Interviewer: The target is lachrymatory factor synthase from Aristolochia: MEEGAQSRAVKWEGKAINHLRAASADKVWSLLEDFVSAQKWILNVETCYLVEGERNRVGCVRYCAGSLDPSVTAWAKEKLTAIDPGQRTLTYAIVDNNAGFGDYAATLKVLSDVEEGCAIEWSFVCDPVGAFSEDHFKSYFDLLAKTMAQRMEAELQATD

The starting antibody Fv, numbered sequentially along each chain: VH: EVQLQESGPSLVKPSQTLSLTCSVTGDSITIYSLNWIRKFPGNKLEYMGYINNEGDTYYNPSLKSRISITRDTSKNQYYLQLNSVTTEDTATYYCARLTIMFGTSYWGQGTTLTVSS VL: DVLMTQTPLSLPVSLGDQASISCRSSQSLNTSTGESYLEWYLQKPGQSPKLLIYKAFIRASGVPDRFSGSGSGTDFTLKISRVEAEDLGVYYCFQNKKLPLTFGAGTKLELK

Computed backbone of the complex, before any changes:
């Protein structure tokens, strides 16, 4: 085992909490727990489908992809590593990608202990991504999280 | 931080071939494409083409097969060749990574080429 | 090719003015998920183009909130709520949906 050097390696981490004041925690969780529907919620994801395992069970892998422009498609394969419906939480990790992610893992939680509606907490940890700054990456992550909450709230209001 | 720098001649005679180099520092060329764009006198921007991380190329049909884009991944360098230039090819030439994954776009400083007898 | 039409081509302003720039594309820039592949760039004198807005409305990192983008499909607008001296230059709309990628003719934002 390498000493010291790996324990001092820089990791990026972030957390975003977005409130859905017009949506119940159970309904938001029902959208989130459908792991293989990421294209509905996540900005820049155009395609999402199951490539390994049983849909929405621990160990399943989703393929997520988006065309950043006509010359480049970014993609990631993401494994569902934990899911707890009672706590309304799930954890996933990137197991393969072409976008420069290393050791990326994330957790999504639906929080119901809020004044009105619910909230989504989205957190991540990863190696530095390419030549992008940590601040640029965190700002983009915050945008992804805000957009997901807005899309889920809008979806639930439209079906009511 | 990703940096791009164009280099090459500032003056070329009509009918000659223009050759420019884009040097990239602070990044790998494995995922992104490298694009060439030029700005004419009068501020018009024209997209010229790309080479992507798999070595695939695209060339704007407006250049009528005069264009070639190549790379040397061991040097992190990209090359533009434009054959049979005329005075209408006088422009500032940019290399750029236009692929916006995290809300960033990287452009070189540009290099000005004059085509003149 | 997707034609990008910008109006106005020249926009004289005083500092502190609100400014608005329009861009129309000859084809829809939307994807099936409703995103628009429309970007706004600013090129200041002596500099290379700098990204301001992508996906029609998302500010690039470090861009002040006085810049906002709106629109979808074929009609897009960039607004500057209070023009500052550092905002002067040429603004371009740009589509990155269909090859060849194309720019508008530019809008020169300049002092009256």
């Amino acid at each position: 085992m390498e000493e010291g050097a790996q324990s001092r390696a820089v990791k990026w981490e972030g957390k975003a909490i977005n409130h859905l004041r017009a949506a119940s925690a159970d309904k938001v969780w029902s959208l989130l727990e459908d792991f293989v529907s990421a294209q509905k919620w996540i900005l820049n994801v155009e395609t999402c489908y199951l490539v390994e395992g049983e849909r929405n069970r621990v160990g399943c892998v989703r393929y997520c992809a988006g065309s950043l422009d006509p010359s480049v498609t970014a993609w990631a394969k993401e494994k569902l590593t934990a899911i707890d419906p009672g706590q309304r939480t799930l954890t996933y990790a990137i197991v393969d990608n072409n976008a420069g992610f290393g050791d990326y893992a994330a957790t999504l939680k639906v929080l119901s202990d809020v004044e009105e509606g619910c909230a989504i907490e989205w957190s991540f940890v990863c190696d530095p991504v390419g030549a992008f700054s940590e601040d640029h990456f965190k700002s983009y992550f915050d945008l992804l999280a805000k957009t997901m909450a807005q899309r889920m709230e809008a979806e639930l209001q439209a079906t009511d | 931080e990703v940096q791009l720098q164009e280099s090459g001649p500032s003056l070329v005679k009509p009918s000659q071939t223009l050759s420019l180099t884009c040097s990239v520092t602070g990044d790998s060329i494995t995922i992104y494409s490298l694009n060439w764009i030029r700005k004419f006198p009068g501020n018009k921007l024209e997209y010229m083409g790309y080479i992507n991380n798999e070595g695939d190329t695209y060339y704007n049909p407006s250049l009528k097969s005069r264009i070639s884009i190549t790379r040397d991944t061991s040097k992190n360098q990209y090359y533009l060749q434009l054959n049979s230039v005329t005075t209408e090819d006088t422009a500032t030439y940019y290399c750029a990574r236009l692929t916006i994954m995290f809300g960033t776009s990287y452009w070189g400083q540009g290099t000005t080429l004059t085509v003149s007898s | 090719d997707v034609l990008m039409t910008q109006t106005p081509l020249s926009l004289p302003v005083s500092l502190g003015d609100q400014a608005s720039i329009s861009c129309r594309s000859s084809q829809s820039l939307n994807t099936s998920t409703g995103e628009s592949y429309l970007e706004w760039y600013l090129q200041k004198p002596g500099q290379s183009p700098k990204l301001l807005i992508y996906k029609a409305f998302i500010r690039a990192s470090g861009v002040p909130d006085r810049f906002s983008g709106s629109g979808s499909g074929t009609d897009f607008t960039l607004k500057i709520s209070r023009v500052e001296a550092e905002d002067l230059g040429v603004y371009y709309c740009f589509q990155n949906k269909k090859l060849p990628l194309t720019f508008g003719a530019g809008t020169k934002l300049e002092l009256k």

Designer: All structures and binding outcomes here are computed predictions, not measurements.

Interviewer: The first mutant combines heavy Y32->K with light K97->Y, K98->F and L99->F. Heavy Y32 grazes target V72. Light L99 rests on target P70, which both lysines brush. Does this leave binding unchanged?

Designer: No, predicted binding drops sharply, and the antibody has no reliable placement. Three new aromatic rings may crowd target P70, but the blame can't be assigned to any one edit. The starting design remains our template, the best so far.

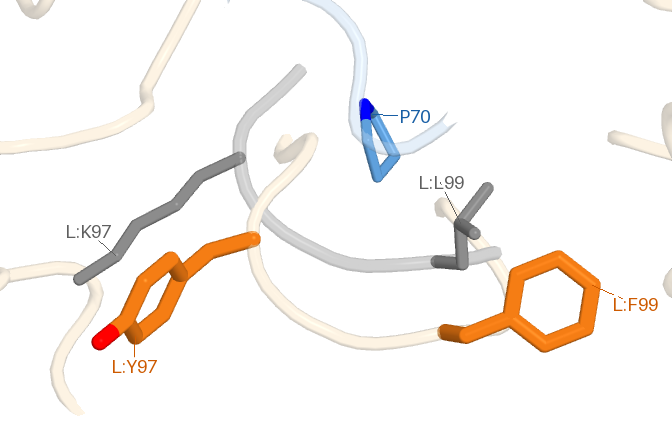
Light L99->F and K97->Y near target P70, with old side chains gray, new ones orange and target residues blue. The close-ups each come from a single predicted structure, whose polar contacts are dashed; some don't hold up in repeat predictions, and the text doesn't count them.

Interviewer: Next are light K55->N and L101->W. The lysine hydrogen-bonds to target N44, and the leucine lies against target P70. Is this an upgrade over the template?

Designer: No, it's a predicted downgrade, with no dependable pose. Asparagine may be too short to reach target N44, or tryptophan too large beside the proline. Neither edit is kept.

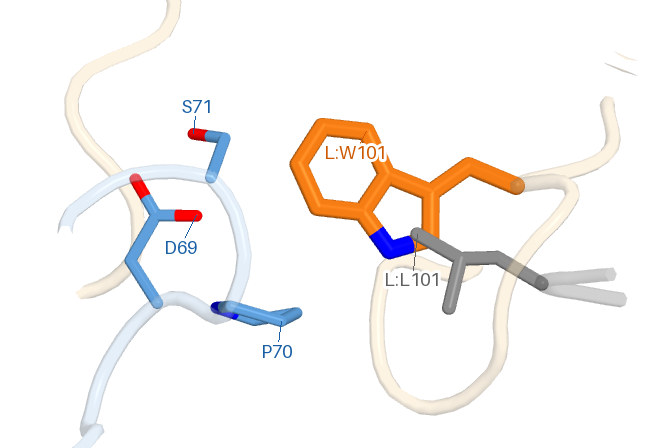
Light L101->W with target D69, P70 and S71.

Interviewer: Heavy S33, in CDR-H1, hydrogen-bonds to target S71. Is heavy S33->D worth pursuing?

Designer: No, it's predicted to bind far worse. There is no trustworthy pose to inspect, but target D69 is nearby, so I suspect that swapping a neutral hydroxyl for a carboxylate brings two negative charges together.

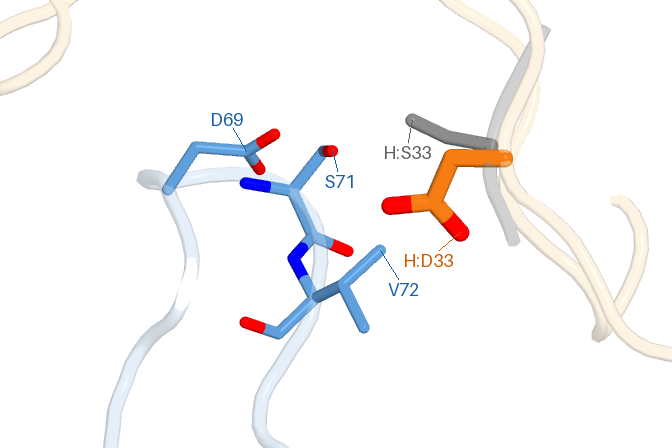
Heavy S33->D laid onto the earlier design's pose, with target D69, S71 and V72.

Interviewer: Heavy T104, in CDR-H3, only skims target H136. Sort heavy T104->M into a bin: stronger binder, weaker binder or no change.

Designer: Stronger, by a large predicted margin. Methionine lies against target A131, F132 and H136, and its long, flexible, nonpolar side chain probably covers a patch that threonine can't reach. The pose also shifts, bringing heavy E1 and V2 into new contacts around target G130 to S133, while a few others are lost. This becomes the template.

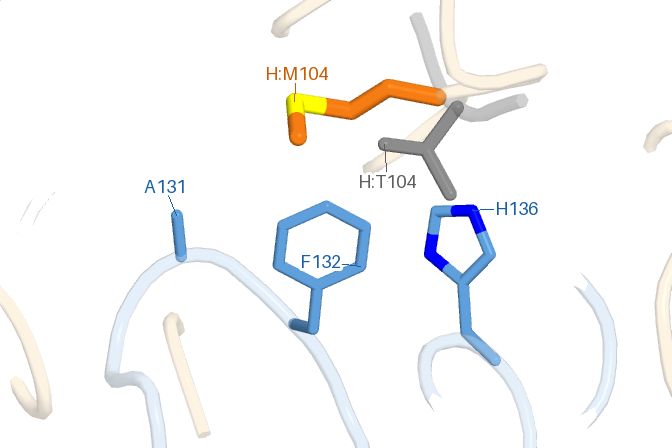
Heavy T104->M with target A131, F132 and H136.

Interviewer: Heavy T99 sits against target L68. After heavy T99->I, how does binding compare with the template?

Designer: It's predicted to be comparable. Isoleucine meets the same leucine. Heavy I100 and M101 gain backbone hydrogen bonds to target L68, while the new contacts of heavy E1 and V2 disappear. A greasier side chain here seems to add little by itself, so the template stays.

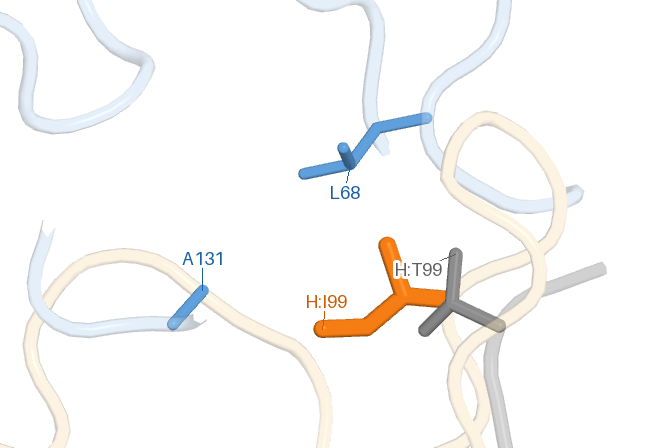
Heavy T99->I with target L68 and A131.

Interviewer: Now heavy G26->T and N52->H. The glycine brushes target G130, and the asparagine hydrogen-bonds to target S71. What happens to affinity?

Designer: Predicted affinity falls. The threonine finds no lasting contact, and the histidine leans on target S71 and V72 without the hydrogen bond. Losing that bond could matter, but so could losing glycine's backbone freedom. Both edits are dropped.

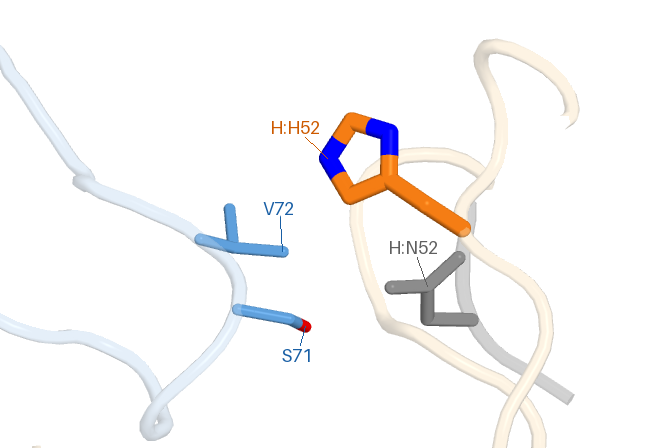
Heavy N52->H with target S71 and V72.

Interviewer: Heavy N53, in CDR-H2, lies against target V72. Does heavy N53->L leave binding unchanged?

Designer: No, predicted binding goes down. Leucine still touches that valine, which looks like a good chemical match, and contacts elsewhere are both gained and lost. They don't explain the decline. We keep the asparagine.

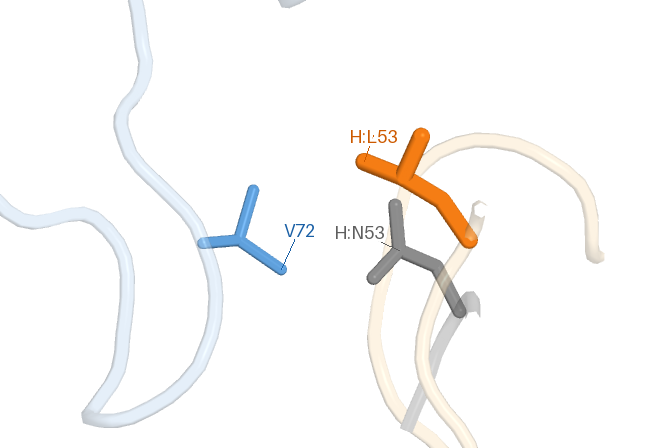
Heavy N53->L beside target V72.

Interviewer: In the template, heavy Y32 rests on target L68 and A131. Is heavy Y32->A an upgrade?

Designer: No, it's predicted to be a sideways move. Alanine only grazes target L68 and D69, but heavy I29 picks up target A131, and the backbone of heavy S33 bonds to target D69. The ring appears dispensable, perhaps because its neighbors compensate. The template is unchanged.

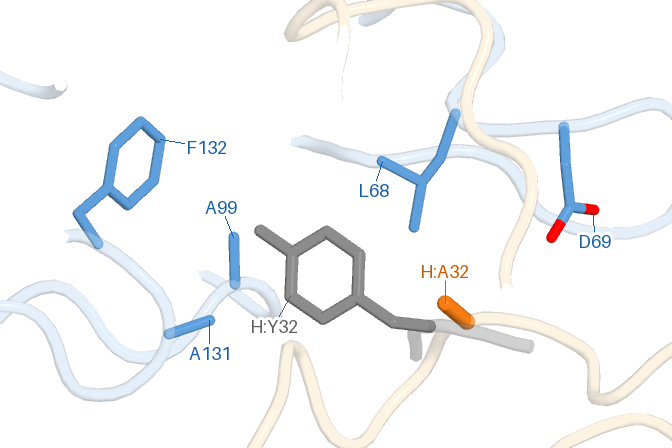
Heavy Y32->A with target L68, D69, A99, A131 and F132.

Interviewer: Take heavy I29->V with T99->S. The isoleucine has no consistent target contact, and the threonine touches target L68. Is this mutant worth pursuing?

Designer: Not for binding, which is predicted to stay about level. Valine meets target G100, and serine still touches target L68. With serine, threonine and isoleucine all giving similar results, heavy position 99 looks tolerant. Neither edit carries forward.

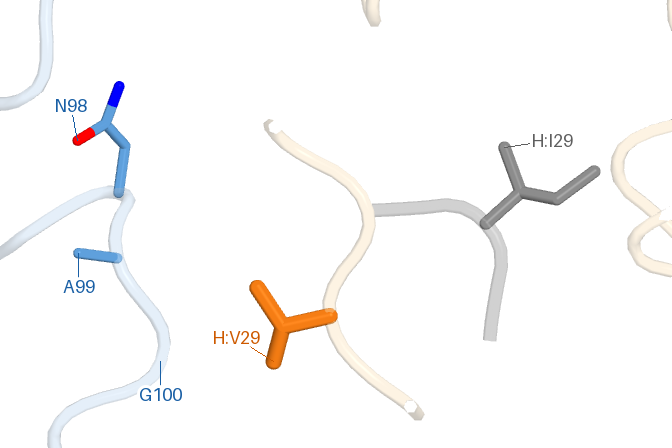
Heavy I29->V near target N98, A99 and G100, with the old binder laid onto the new pose.

Interviewer: Next, heavy Y50->I together with T99->I. In the template the tyrosine has no stable contact, and the threonine sits on target L68. Stronger, weaker or no change?

Designer: Stronger, the prediction says. Heavy I50 lightly touches target D69 and S71, heavy I99 stays on target L68, and heavy I100 and M101 bond to that leucine's backbone. Heavy T99->I alone gives those same bonds with no gain, which points to Y50->I, by itself or in combination. Perhaps removing the ring lets the target's D69 to S71 stretch settle better, though such light contacts don't establish that. Both edits enter the template.

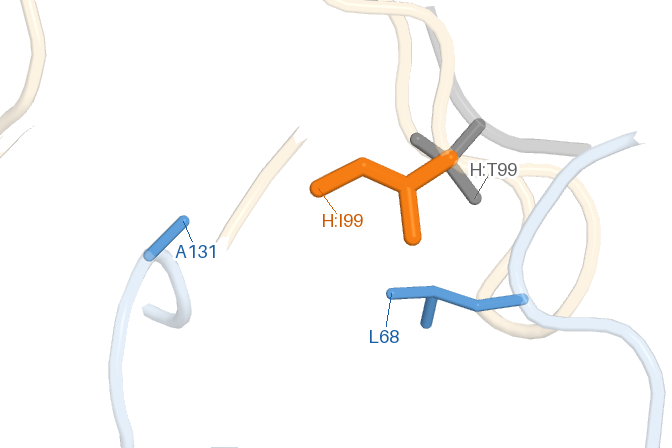
Heavy T99->I, from the paired mutant, with target L68 and A131.

Interviewer: Now heavy Y32->A with light T31->N, T33->V and L101->I. Heavy Y32 lies on target L68 and A131. Light T31 has no regular partner, light T33 skims target V45, and light L101 skims target P70. How does this compare with the template?

Designer: It's predicted to bind better. Light N31 hydrogen-bonds to target E46, light V33 rests on target Q39 and E46, and light S32 gains a bond to the backbone of that glutamate. Light I101 settles against target P70, while heavy A32 has no lasting contact.

An amide suits a carboxylate, so a closer CDR-L1 fit around target E46 is a plausible cause. Heavy Y32->A alone is neutral on the earlier template, but none of the light edits is isolated. All four go into the template.

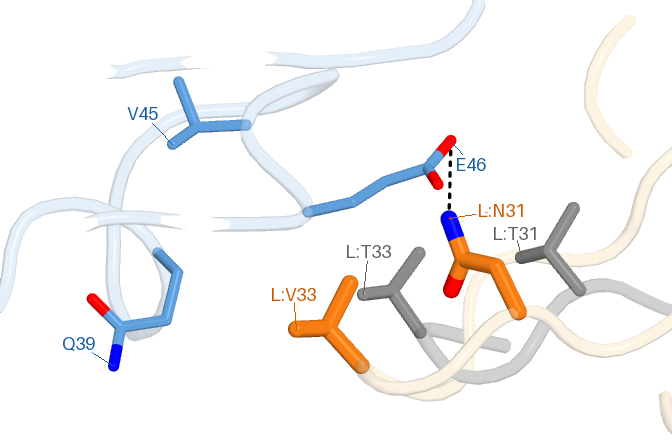
Light T33->V and T31->N with target Q39, V45 and E46.

Interviewer: Consider heavy N52->Y and F102->I. The asparagine bonds to target S71 and touches V72. The phenylalanine nestles against target L68, F132 and Y140. What happens to affinity?

Designer: Predicted affinity falls steeply. Tyrosine keeps both of the asparagine's contacts, but isoleucine reaches only target F132 and Y140. Heavy S33 loses its bond to target D69, and heavy I100 and light I101 come off target P70. Isoleucine may underfill a site suited to an aromatic ring. However, both mutants with a ring at heavy 52 fare worse, so bulk there could also contribute. The template stands.

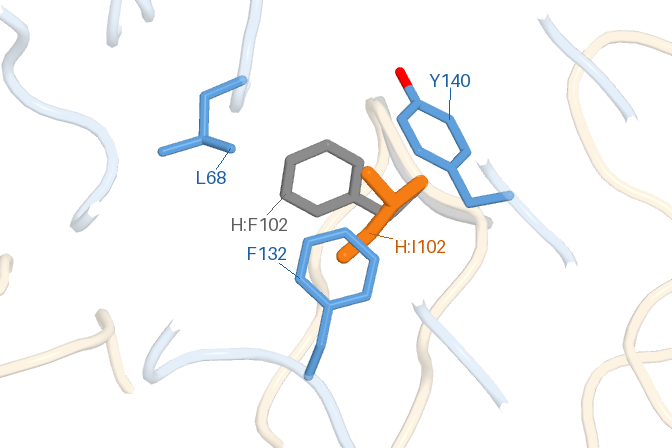
Heavy F102->I with target L68, F132 and Y140.

Interviewer: Light S32 hydrogen-bonds to the backbone of target E46. Does light S32->R leave binding unchanged?

Designer: Yes, essentially unchanged in the prediction. Arginine lies along target E46 and hydrogen-bonds to target T47, but forms no salt bridge. It seems to trade one bond for another, and serine stays.

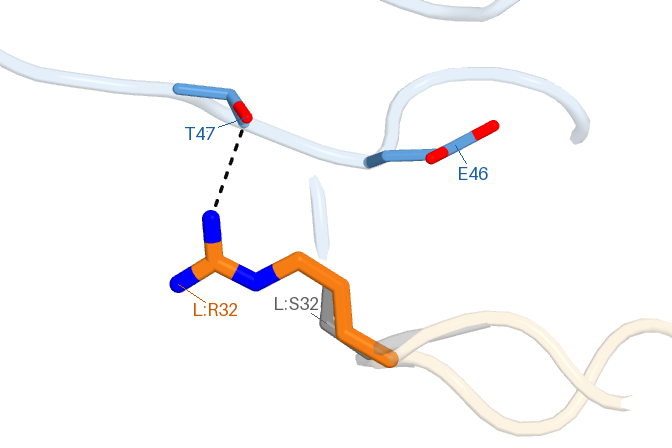
Light S32->R with target E46 and T47.

Interviewer: Heavy L98 only brushes target D69. Is heavy L98->I an upgrade?

Designer: No, it's another predicted sideways move. Isoleucine touches that aspartate just as faintly, with a few contacts shuffled elsewhere. Exchanging similar side chains so far from the target probably changes little, and leucine remains.

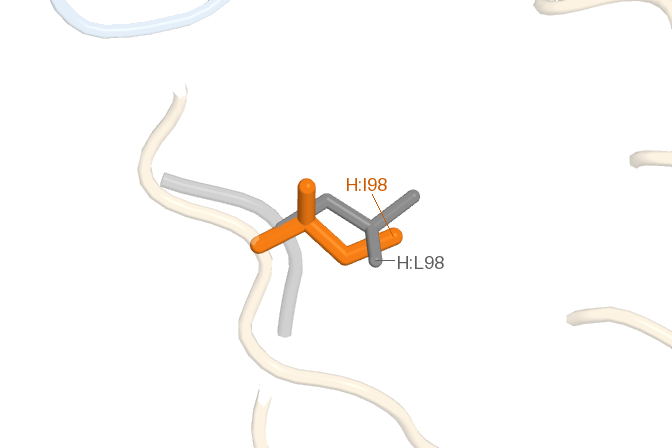
Heavy L98->I, with no target residue close enough to be drawn.

Interviewer: Take heavy I100->Y and M104->N with light V33->H and N96->M. Heavy I100 bonds backbone to backbone with target L68 and touches D69 and P70. Heavy M104 covers target A131 and F132. Light V33 rests on target Q39 and E46, and light N96 grazes target P70. Is this worth pursuing?

Designer: No, it's predicted to bind worse. Heavy Y100 keeps the old contacts and adds target S67, while light M96 still only grazes the proline. Heavy N104 hydrogen-bonds to target H136 and the backbone of A131, but leaves F132. Light H33 just skims target Q39 and V45, light N31 loses target E46, and heavy N52 loses its bond to target S71. The new polar bonds may not repay those losses, though no single edit can be blamed.

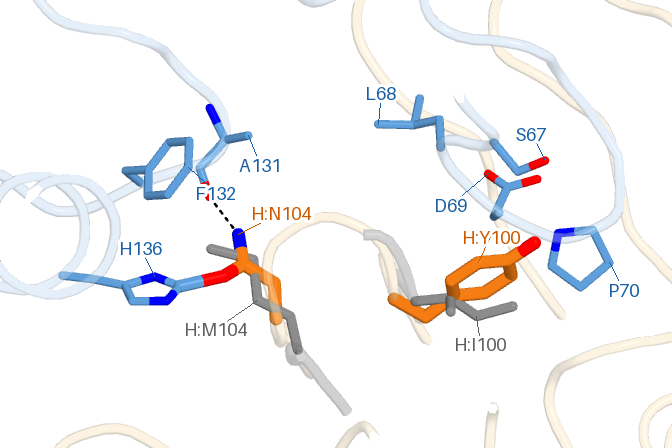
Heavy I100->Y and M104->N with target S67, L68, D69, P70, A131, F132 and H136.

Interviewer: Which design is best overall?

Designer: The current template, carrying heavy Y32->A, Y50->I, T99->I and T104->M, plus light T31->N, T33->V and L101->I. It's predicted to bind far better than the start, with a confidently modelled interface.

Its sequence is: VH: EVQLQESGPSLVKPSQTLSLTCSVTGDSITIASLNWIRKFPGNKLEYMGIINNEGDTYYNPSLKSRISITRDTSKNQYYLQLNSVTTEDTATYYCARLIIMFGMSYWGQGTTLTVSS VL: DVLMTQTPLSLPVSLGDQASISCRSSQSLNNSVGESYLEWYLQKPGQSPKLLIYKAFIRASGVPDRFSGSGSGTDFTLKISRVEAEDLGVYYCFQNKKLPITFGAGTKLELK

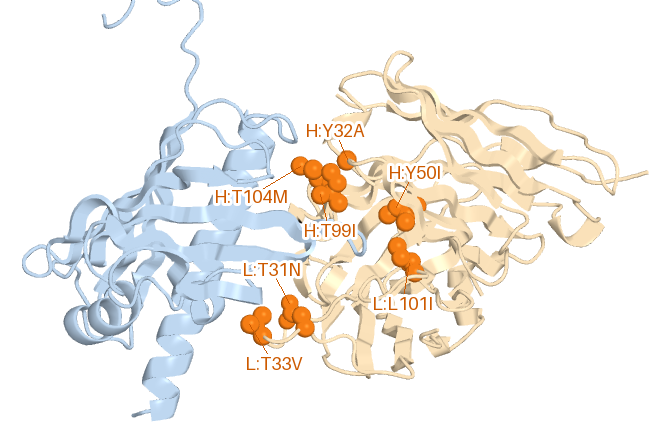
The whole final complex, with the target pale blue, the binder pale orange and side chains that differ from the start as orange spheres.

Interviewer: So what does this target want from a binder?

Designer: The predictions favor a nonpolar CDR-H3. Heavy I100 and M101 pair their backbones with target L68, aromatic heavy F102 meets target L68, F132 and Y140, and heavy M104 covers target A131 and F132. That long side chain at 104 is the clearest single gain.

Around this core they favor compact polar partners: heavy S33 for target D69 and heavy N52 for target S71, with aliphatic heavy I50 alongside. Light N31, S32 and Y37 hydrogen-bond to target E46, with light V33 against it. Light K55 bonds to target N44, light E35 forms a salt bridge with target R151, and light I58 covers target L43 and L143. Aliphatic light L99 and I101 rest on target P70.

They disfavor aspartate at heavy 33 and leucine at heavy 53. More tentatively, since those edits come in groups, avoid rings at heavy 52 or in CDR-L3 beside target P70, a shorter side chain at light 55, and giving up the ring at heavy 102 or the nonpolar reach at heavy 104.